# Shaping a minibinder against an archaeal aminotransferase

A helical valine, with a tyrosine nearby and charged side chains around it, marks this site on the branched chain amino acid aminotransferase from unclassified Candidatus Bathyarchaeota. All structures and binding outcomes here are computed, not measured in a laboratory.

Target sequence: MVVPVWPFDTLLGKNNPSFRNERRFMVSSWRRVSSDALPPQAKSWANYANSQLAIREAKRCGYDNAVFLDSRGFVSEGTLACLMMVREGKVITPPVSASILESVTRGAFIEFIPDLGYPVEVRDVTRVELYASDEAFLCGTGGECTPITSVDDIKLGKEYPGPITKEIAAYYSDIVAGNVQKYKHWLTPV

Starting minibinder, 66 residues: MEYVKLKFVRKFKDPGEDAYIYVDENGYHYVANDEFIYRLNPDDPAPKYAELSDGTRVPISSFPEQ

Here is the predicted structure of the unmutated complex.
């Protein structure tokens, strides 16, 4: 597994006003498209087009971005990144069968988060469970660990960013900086 | 006072059941099904009862941990 390395300020949006403010999401009316019959490039293109519809919808409705449900009504992913939720000291993320495009970054997060003492559950998550989350964040190539403030105007937890999200983000930062021996083999030599 | 008035926000189909979202005057959200109503992301303590639009009062349950 190889994890890309680039300026953390840009990825975490430290210079992005939206990141310093509440990151407000909606559940999109568009469902995440998944088809095992499509070649990988067509799946990527279809997911990109699907995400653009949801992003446009979110902006039109006054939100920063969107979260997808799959065709069954279970939580899938964000438009640009995989979604992870925190509930009662556990990290929960939907499975690939929830119409998620596979991601190196998602796999890395699933692997390293238990090092911090938090179990990771890969299972179907309902929309109600998303609303009831103590914390939520996106992880992916472009938005490595981006906290979510609210979904459909329902604030998640009491603190933004949440304490477990901060710990995960800090640990990921150390991993990509080469400061964690266990994961040095993930990094491209500088 | 041990109750809170709720305003309907939306209905959606959650897998396995219908779900309803309500909001109170302080901006706290609630999820309900046919049996129970819960306050989402509660600040302790939650009000003990919710008053629905028809004046009916129902107890507010703790959100399931599983």
């Amino acid at each position: 597994m190889v994890v890309p390395v680039w300026p953390f300020d840009t990825l975490l949006g430290k210079n992005n006003p939206s990141f310093r403010n509440e990151r407000r999401f909606m559940v999109s009316s568009w469902r995440r498209v998944s088809s095992d019959a499509l070649p990988p490039q067509a799946k990527s293109w279809a997911n990109y087009a699907n995400s653009q519809l949801a992003i446009r919808e979110a902006k039109r409705c006054g939100y920063d971005n969107a979260v997808f449900l799959d065709s069954r009504g279970f939580v899938s992913e964000g438009t640009l990144a995989c979604l992870m939720m925190v509930r009662e000291g556990k990290v929960i993320t939907p499975p690939v069968s929830a119409s998620i495009l596979e991601s190196v970054t998602r796999g890395a997060f699933i692997e390293f988060i238990p090092d911090l003492g938090y179990p990771v559950e890969v299972r179907d998550v309902t929309r109600v469970e998303l609303y009831a989350s103590d914390e939520a964040f996106l992880c992916g190539t472009g938005g490595e660990c981006t906290p979510i403030t609210s979904v459909d105007d329902i604030k998640l937890g009491k603190e933004y960013p949440g304490p477990i999200t901060k710990e995960i983000a800090a640990y990921y930062s150390d991993i990509v900086a080469g400061n964690v021996q266990k994961y040095k083999h993930w990094l491209t030599p500088v | 006072m041990e109750y809170v008035k709720l305003k309907f926000v939306r209905k959606f189909k959650d897998p396995g059941e219908d779900a309803y979202i309500y909001v109170d005057e302080n901006g706290y959200h609630y999820v309900a099904n046919d049996e129970f109503i819960y306050r989402l992301n509660p600040d302790d303590p939650a009000p003990k009862y919710a008053e629905l639009s028809d004046g009916t009062r129902v107890p507010i349950s703790s959100f399931p941990e599983q």

The valine is the target's V128, and the tyrosine is Y131. Below, residues numbered up to 66 belong to the binder and higher ones to the target. Each variant is built from, and compared with, the best design so far, called the baseline.

## The helix and its flanks

What happens when two binder loop residues change through L40I and F63L?

Result: The variant comes out far behind in the prediction, and the baseline stays. L40 originally rests against the target's Y131, A132 and I154, and F63 against R87, V128 and A132. Both replacements are hydrophobic, yet the variant cannot be placed reliably, so there are no new contacts to interpret.

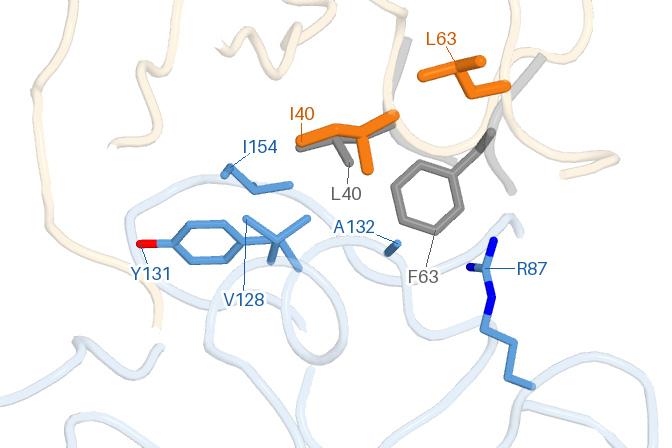
L40I and F63L, with old side chains gray, new ones orange, and target R87, V128, Y131, A132 and I154 blue. The close-ups each come from a single predicted structure, whose polar contacts are dashed; the text follows the consensus of the predictions, so the two can differ.

How does the binder respond to P15V and A19V?

Result: It is predicted to bind more tightly, and both mutations enter the baseline. V15 keeps proline's contact with target F74 but gives up G73 and T126. On a strand, V19 presses against V128, which alanine only grazed. Better cover of V128 may explain the gain, although binder F63 loses that contact and neither mutation is tested alone.

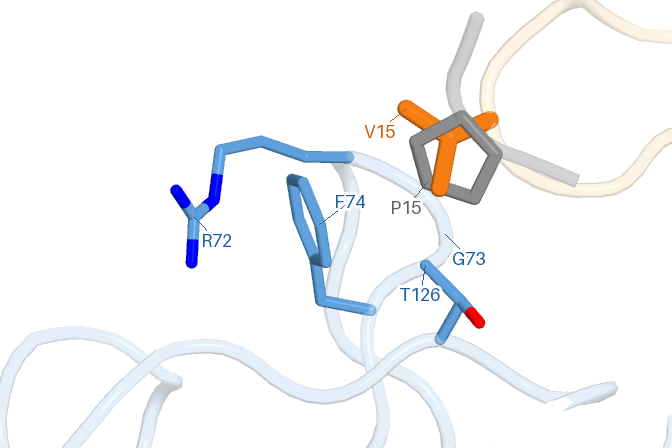
P15V beside target R72, G73, F74 and T126.

What do the loop mutations P42S, F63R and Q66W do?

Result: Together they are predicted to stabilize the complex, and all are kept. R63 trades phenylalanine's contact with target R87 for a salt bridge to D134. W66 lies against V128, E129 and A132, whereas glutamine only skimmed the surface. Position 42 still has no steady contact, but binder D43 gains a salt bridge to K158. Charge pairing and added burial may both contribute.

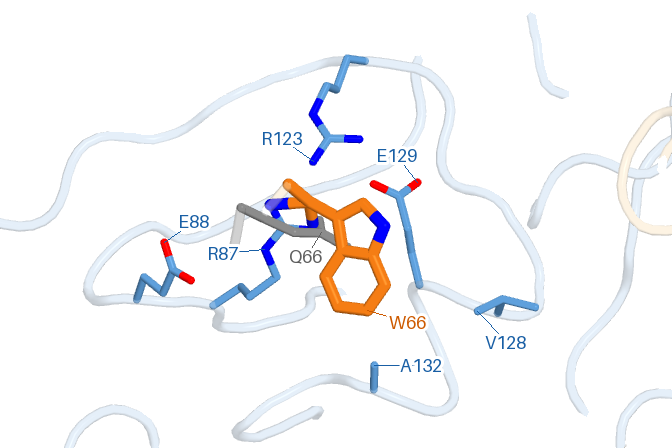
Q66W near target R87, V128, E129 and A132.

Where do Y38F and D43G leave the design?

Result: It comes out ahead in the prediction and becomes the baseline. Either ring at strand position 38 only brushes V128. G43 gives up the K158 salt bridge and binder N41 loses its hydrogen bond to Y131, while S42 gains one to target D134. Glycine's flexibility may let this loop settle differently.

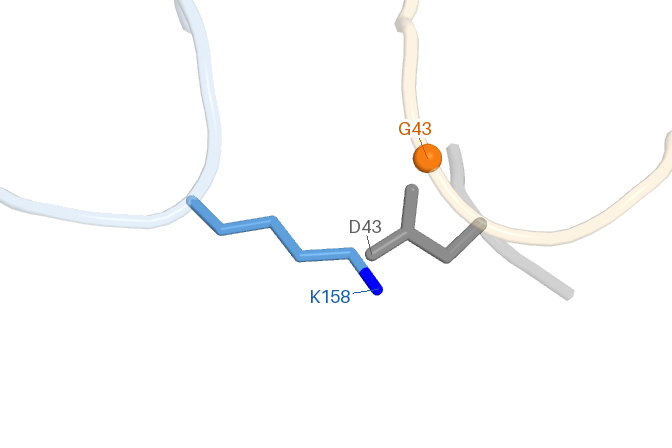
D43G beside target K158.

What follows from L40I and N41D in that same loop?

Result: This is a poorer predicted binder and is dropped. I40 reaches target V128 but leaves I154. D41 lacks asparagine's hydrogen bond to the K155 backbone, perhaps because aspartate has no side-chain donor. The S42 bond to D134 also disappears.

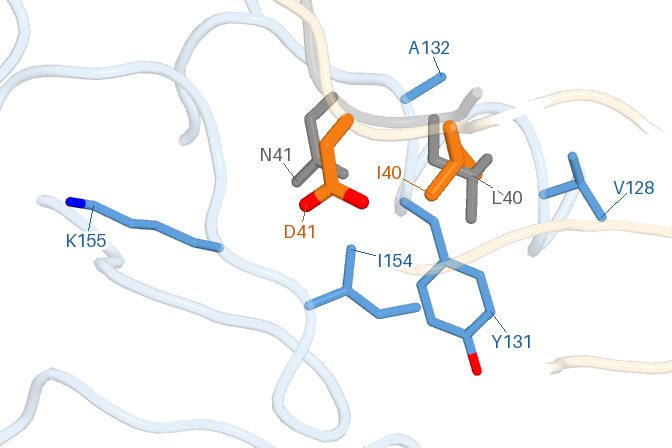
L40I and N41D with target V128, Y131, A132, I154 and K155.

## Around R127 and V128

What is the effect of replacing two charged residues through D14G and R63H?

Result: The pair is predicted to destabilize the complex greatly, so the baseline holds. D14, on the first strand, hydrogen bonds to the backbone of target R127 and V128. Aspartate suits the start of a helix, where backbone NH groups often lack partners. R63 bonds to the A132 backbone and pairs with D134. Neither replacement keeps a steady contact.

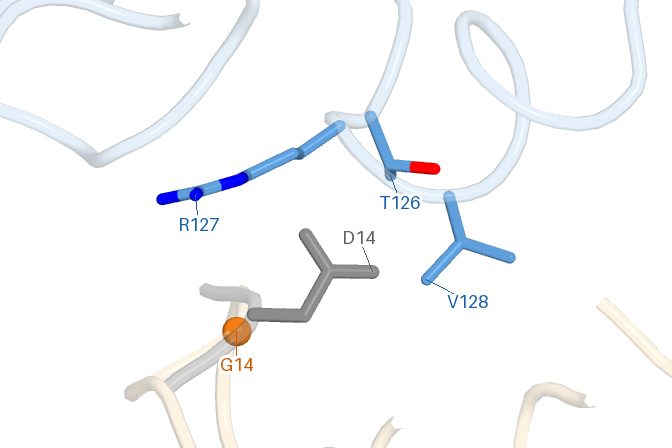
D14G beside target T126, R127 and V128.

How do F12N and L40M fare?

Result: Predicted binding is much weaker, and neither is kept. The F12 ring spans target R127, V128 and Y131, while asparagine reaches only R127. M40 retains leucine's partners, which suggests the missing ring is the larger problem. Binder R10 and V19 also lose contacts.

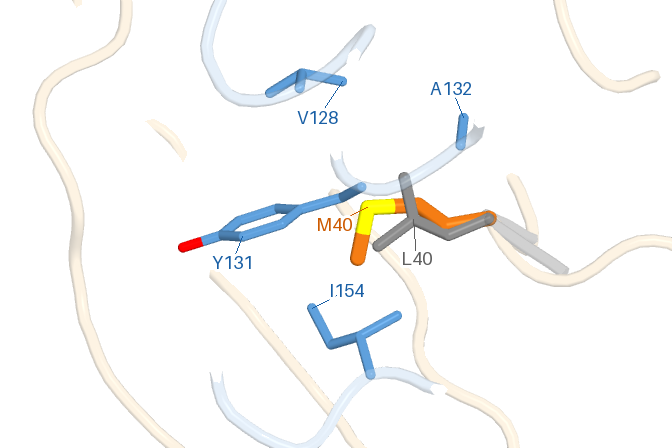
L40M among target V128, Y131, A132 and I154.

## The rim of the site

What comes of combining R10H, H29F and W66F?

Result: The variant falls behind in the prediction and is set aside. H10 loses arginine's contact with target D152, including a hydrogen bond to its backbone. F29 adds D153 to its I154 contact, and F66 adds V128 to tryptophan's partners. Touching more residues does not guarantee a better design.

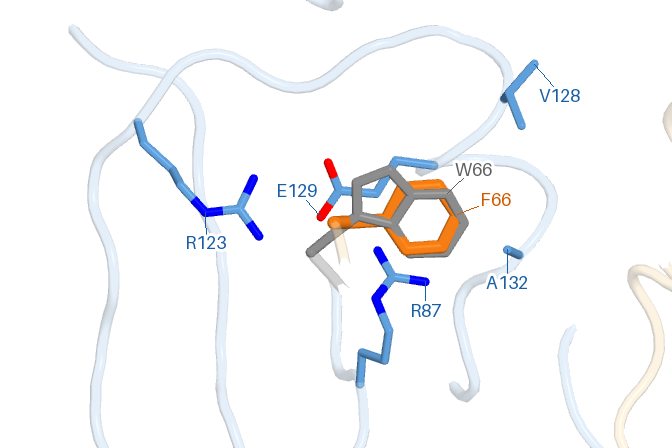
W66F near target R87, V128, E129 and A132.

What if the first strand carries R10F and F12Y?

Result: The design is predicted to bind more weakly, leaving the baseline unchanged. F10 removes a positive charge near target R127 and touches D152 and I154, but cannot make arginine's hydrogen bond. Y12 loses V128, and binder D14 loses its backbone bonds. These losses may outweigh any relief from repulsion.

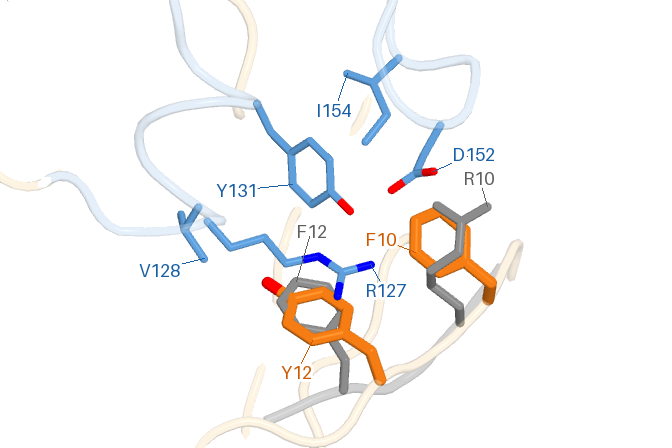
R10F and F12Y with target R127, V128, Y131, D152 and I154.

How do the loop mutations V15F and N41H compare with the baseline?

Result: They give a poorer predicted binder and are discarded. F15 adds target G73 to the F74 and T126 that valine touches in this baseline. H41, however, loses the bond to K155, while binder F12 leaves V128 and D14 loses its bond to R127.

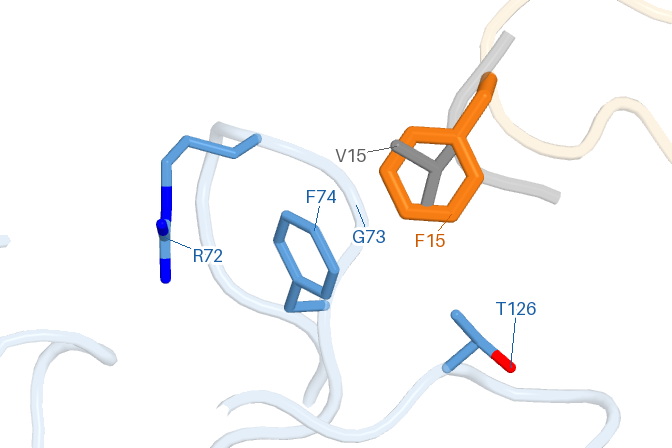
V15F beside target R72, G73, F74 and T126.

What changes with N26D and W66Q?

Result: The prediction puts this variant behind, and it is not kept. Loop position 26 has no steady target contact either way. Q66 only grazes R87, E88 and K90, where tryptophan lay against R87, E129 and A132, so losing the broad ring is the likelier cause.

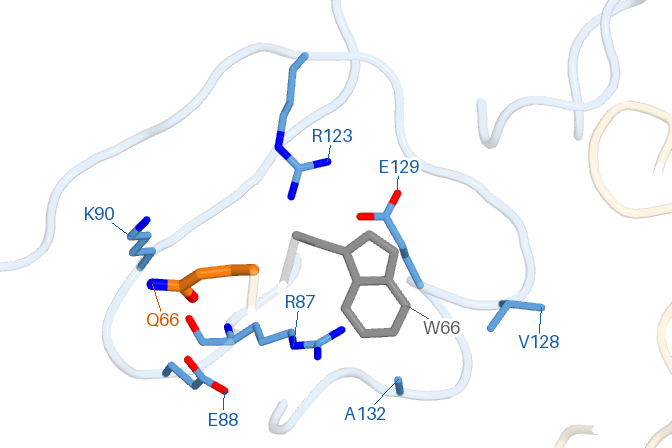
W66Q near target R87, E88, K90, E129 and A132.

## The central patch and neighboring loops

What do D14T and P64Q bring?

Result: Binding is predicted to be far weaker, and the baseline stands. Threonine sits loosely by target T126 and R127 without aspartate's backbone bonds. Q64 loses proline's faint touch on R87, and nearby W66 comes away from R87 and E129. Either change could be responsible.

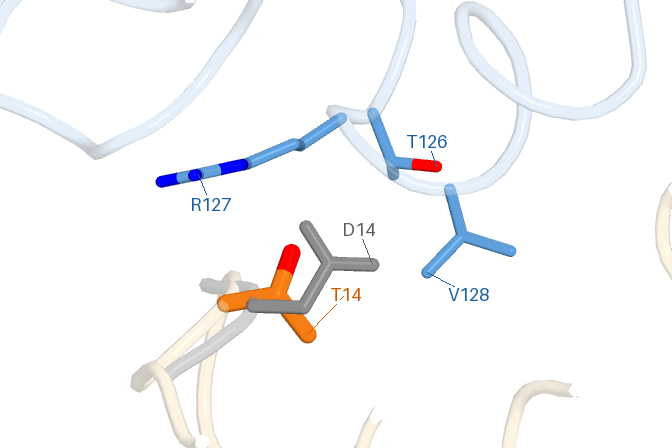
D14T beside target T126, R127 and V128.

How do the strand mutations V31A and P59E play out?

Result: The variant is a better predicted binder and becomes the baseline. A31 largely withdraws from target V128, while binder F38 now settles against it, perhaps because alanine leaves room. Position 59 has no steady contact before or after, so contacts cannot explain any contribution from E59.

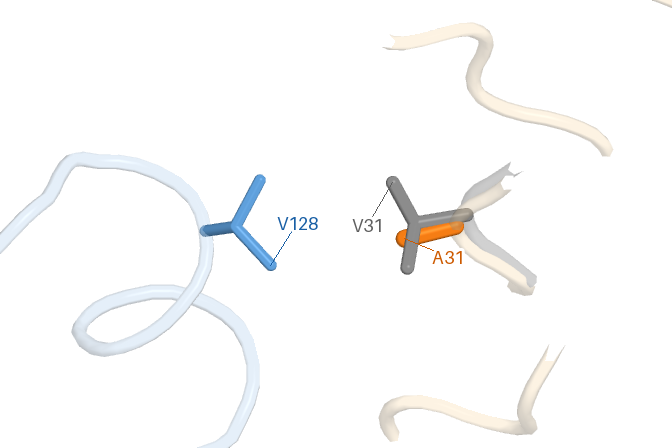
V31A beside target V128.

What happens with H29L and W66D?

Result: The variant lands far behind in the prediction and is dropped. In the baseline, H29 touches target I154 and W66 covers R87, E129 and A132. Aspartate would shrink that cover and bring negative charge near E129, but this explanation is tentative because the variant has no dependable pose.

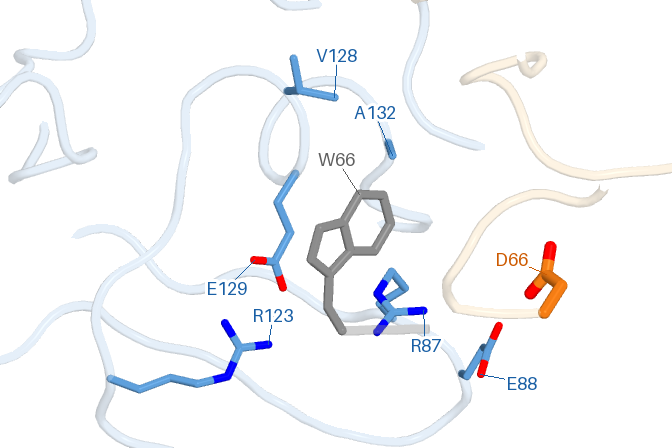
W66D, laid onto the earlier design's pose, near target R87, E88, E129 and A132.

What if V15L accompanies R63F, which restores the starting phenylalanine?

Result: These mutations are predicted to destabilize the complex severely, and neither is kept. L15 extends from target F74 to G73 and T126, and F63 touches R87, V128, E129 and A132. Yet arginine's salt bridge and hydrogen bond vanish, as do D14's backbone bonds. Extra packing seems a poor substitute for these polar links.

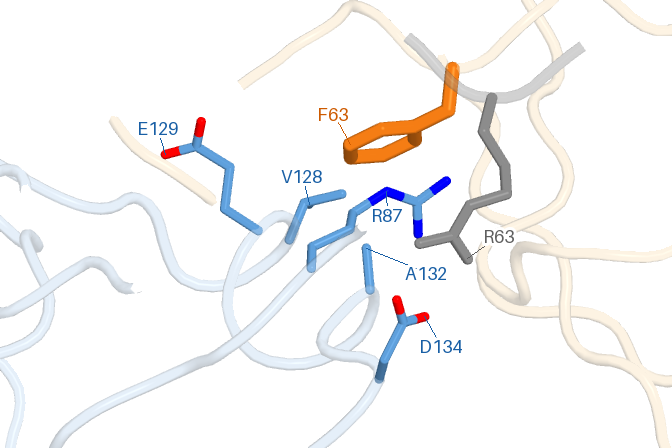
R63F among target R87, V128, E129, A132 and D134.

How does the design respond to F12Y with N41P?

Result: It is a much poorer predicted binder, so the baseline remains. Y12 again loses target V128. P41 touches G157 but cannot donate a hydrogen bond to K155, and S42 loses D134. A new salt bridge from binder R63 to E88 apparently does not compensate.

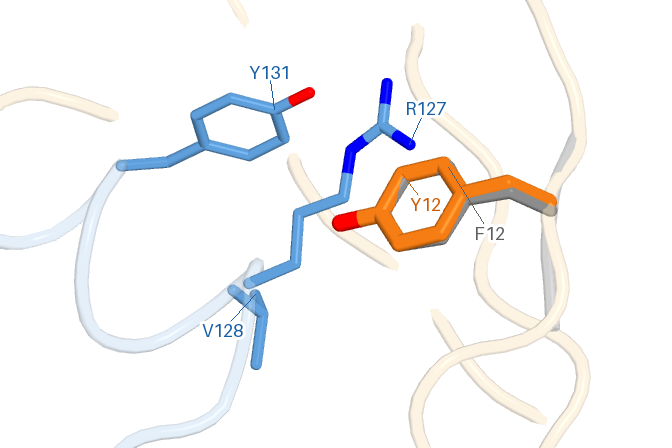
F12Y beside target R127, V128 and Y131.

## The whole interface

The best design carries P15V, A19V, V31A, Y38F, P42S, D43G, P59E, F63R and Q66W. It comes out far ahead of the start in the prediction, with a confidently modelled interface.

Final sequence: MEYVKLKFVRKFKDVGEDVYIYVDENGYHYAANDEFIFRLNSGDPAPKYAELSDGTRVEISSRPEW

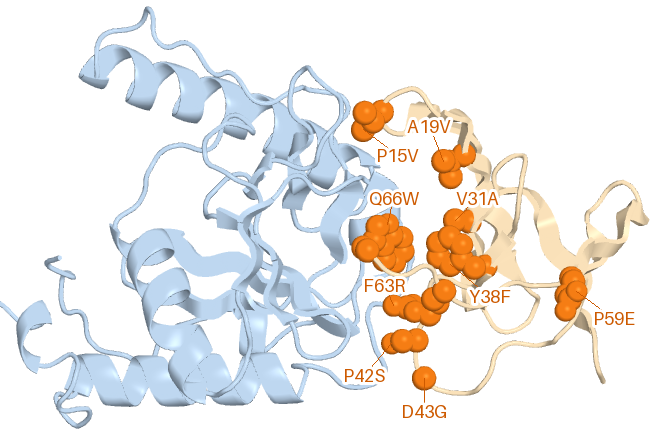
The final complex, with the target pale blue, the binder pale orange, and side chains that differ from the start as orange spheres.

Because mutations always come in groups, preferences at single positions are inferences. The predictions favor hydrophobic cover over the target's V128, Y131 and A132, supplied by binder F12, V19, I21, F38 and L40, with a small residue at 31. At the edges, they favor valine at 15 against F74 and tryptophan at 66 across R87, E129 and A132.

They also favor specific polar partners: aspartate at 14 for the R127 and V128 backbone, asparagine at 41 for the K155 backbone, serine at 42 and arginine at 63 for D134, and arginine at 10 beside D152. The changes to avoid, by these predictions, are those that pull F12 away from V128, put a small polar residue at 66, or trade the bonds of D14, N41 and R63 for more bulk.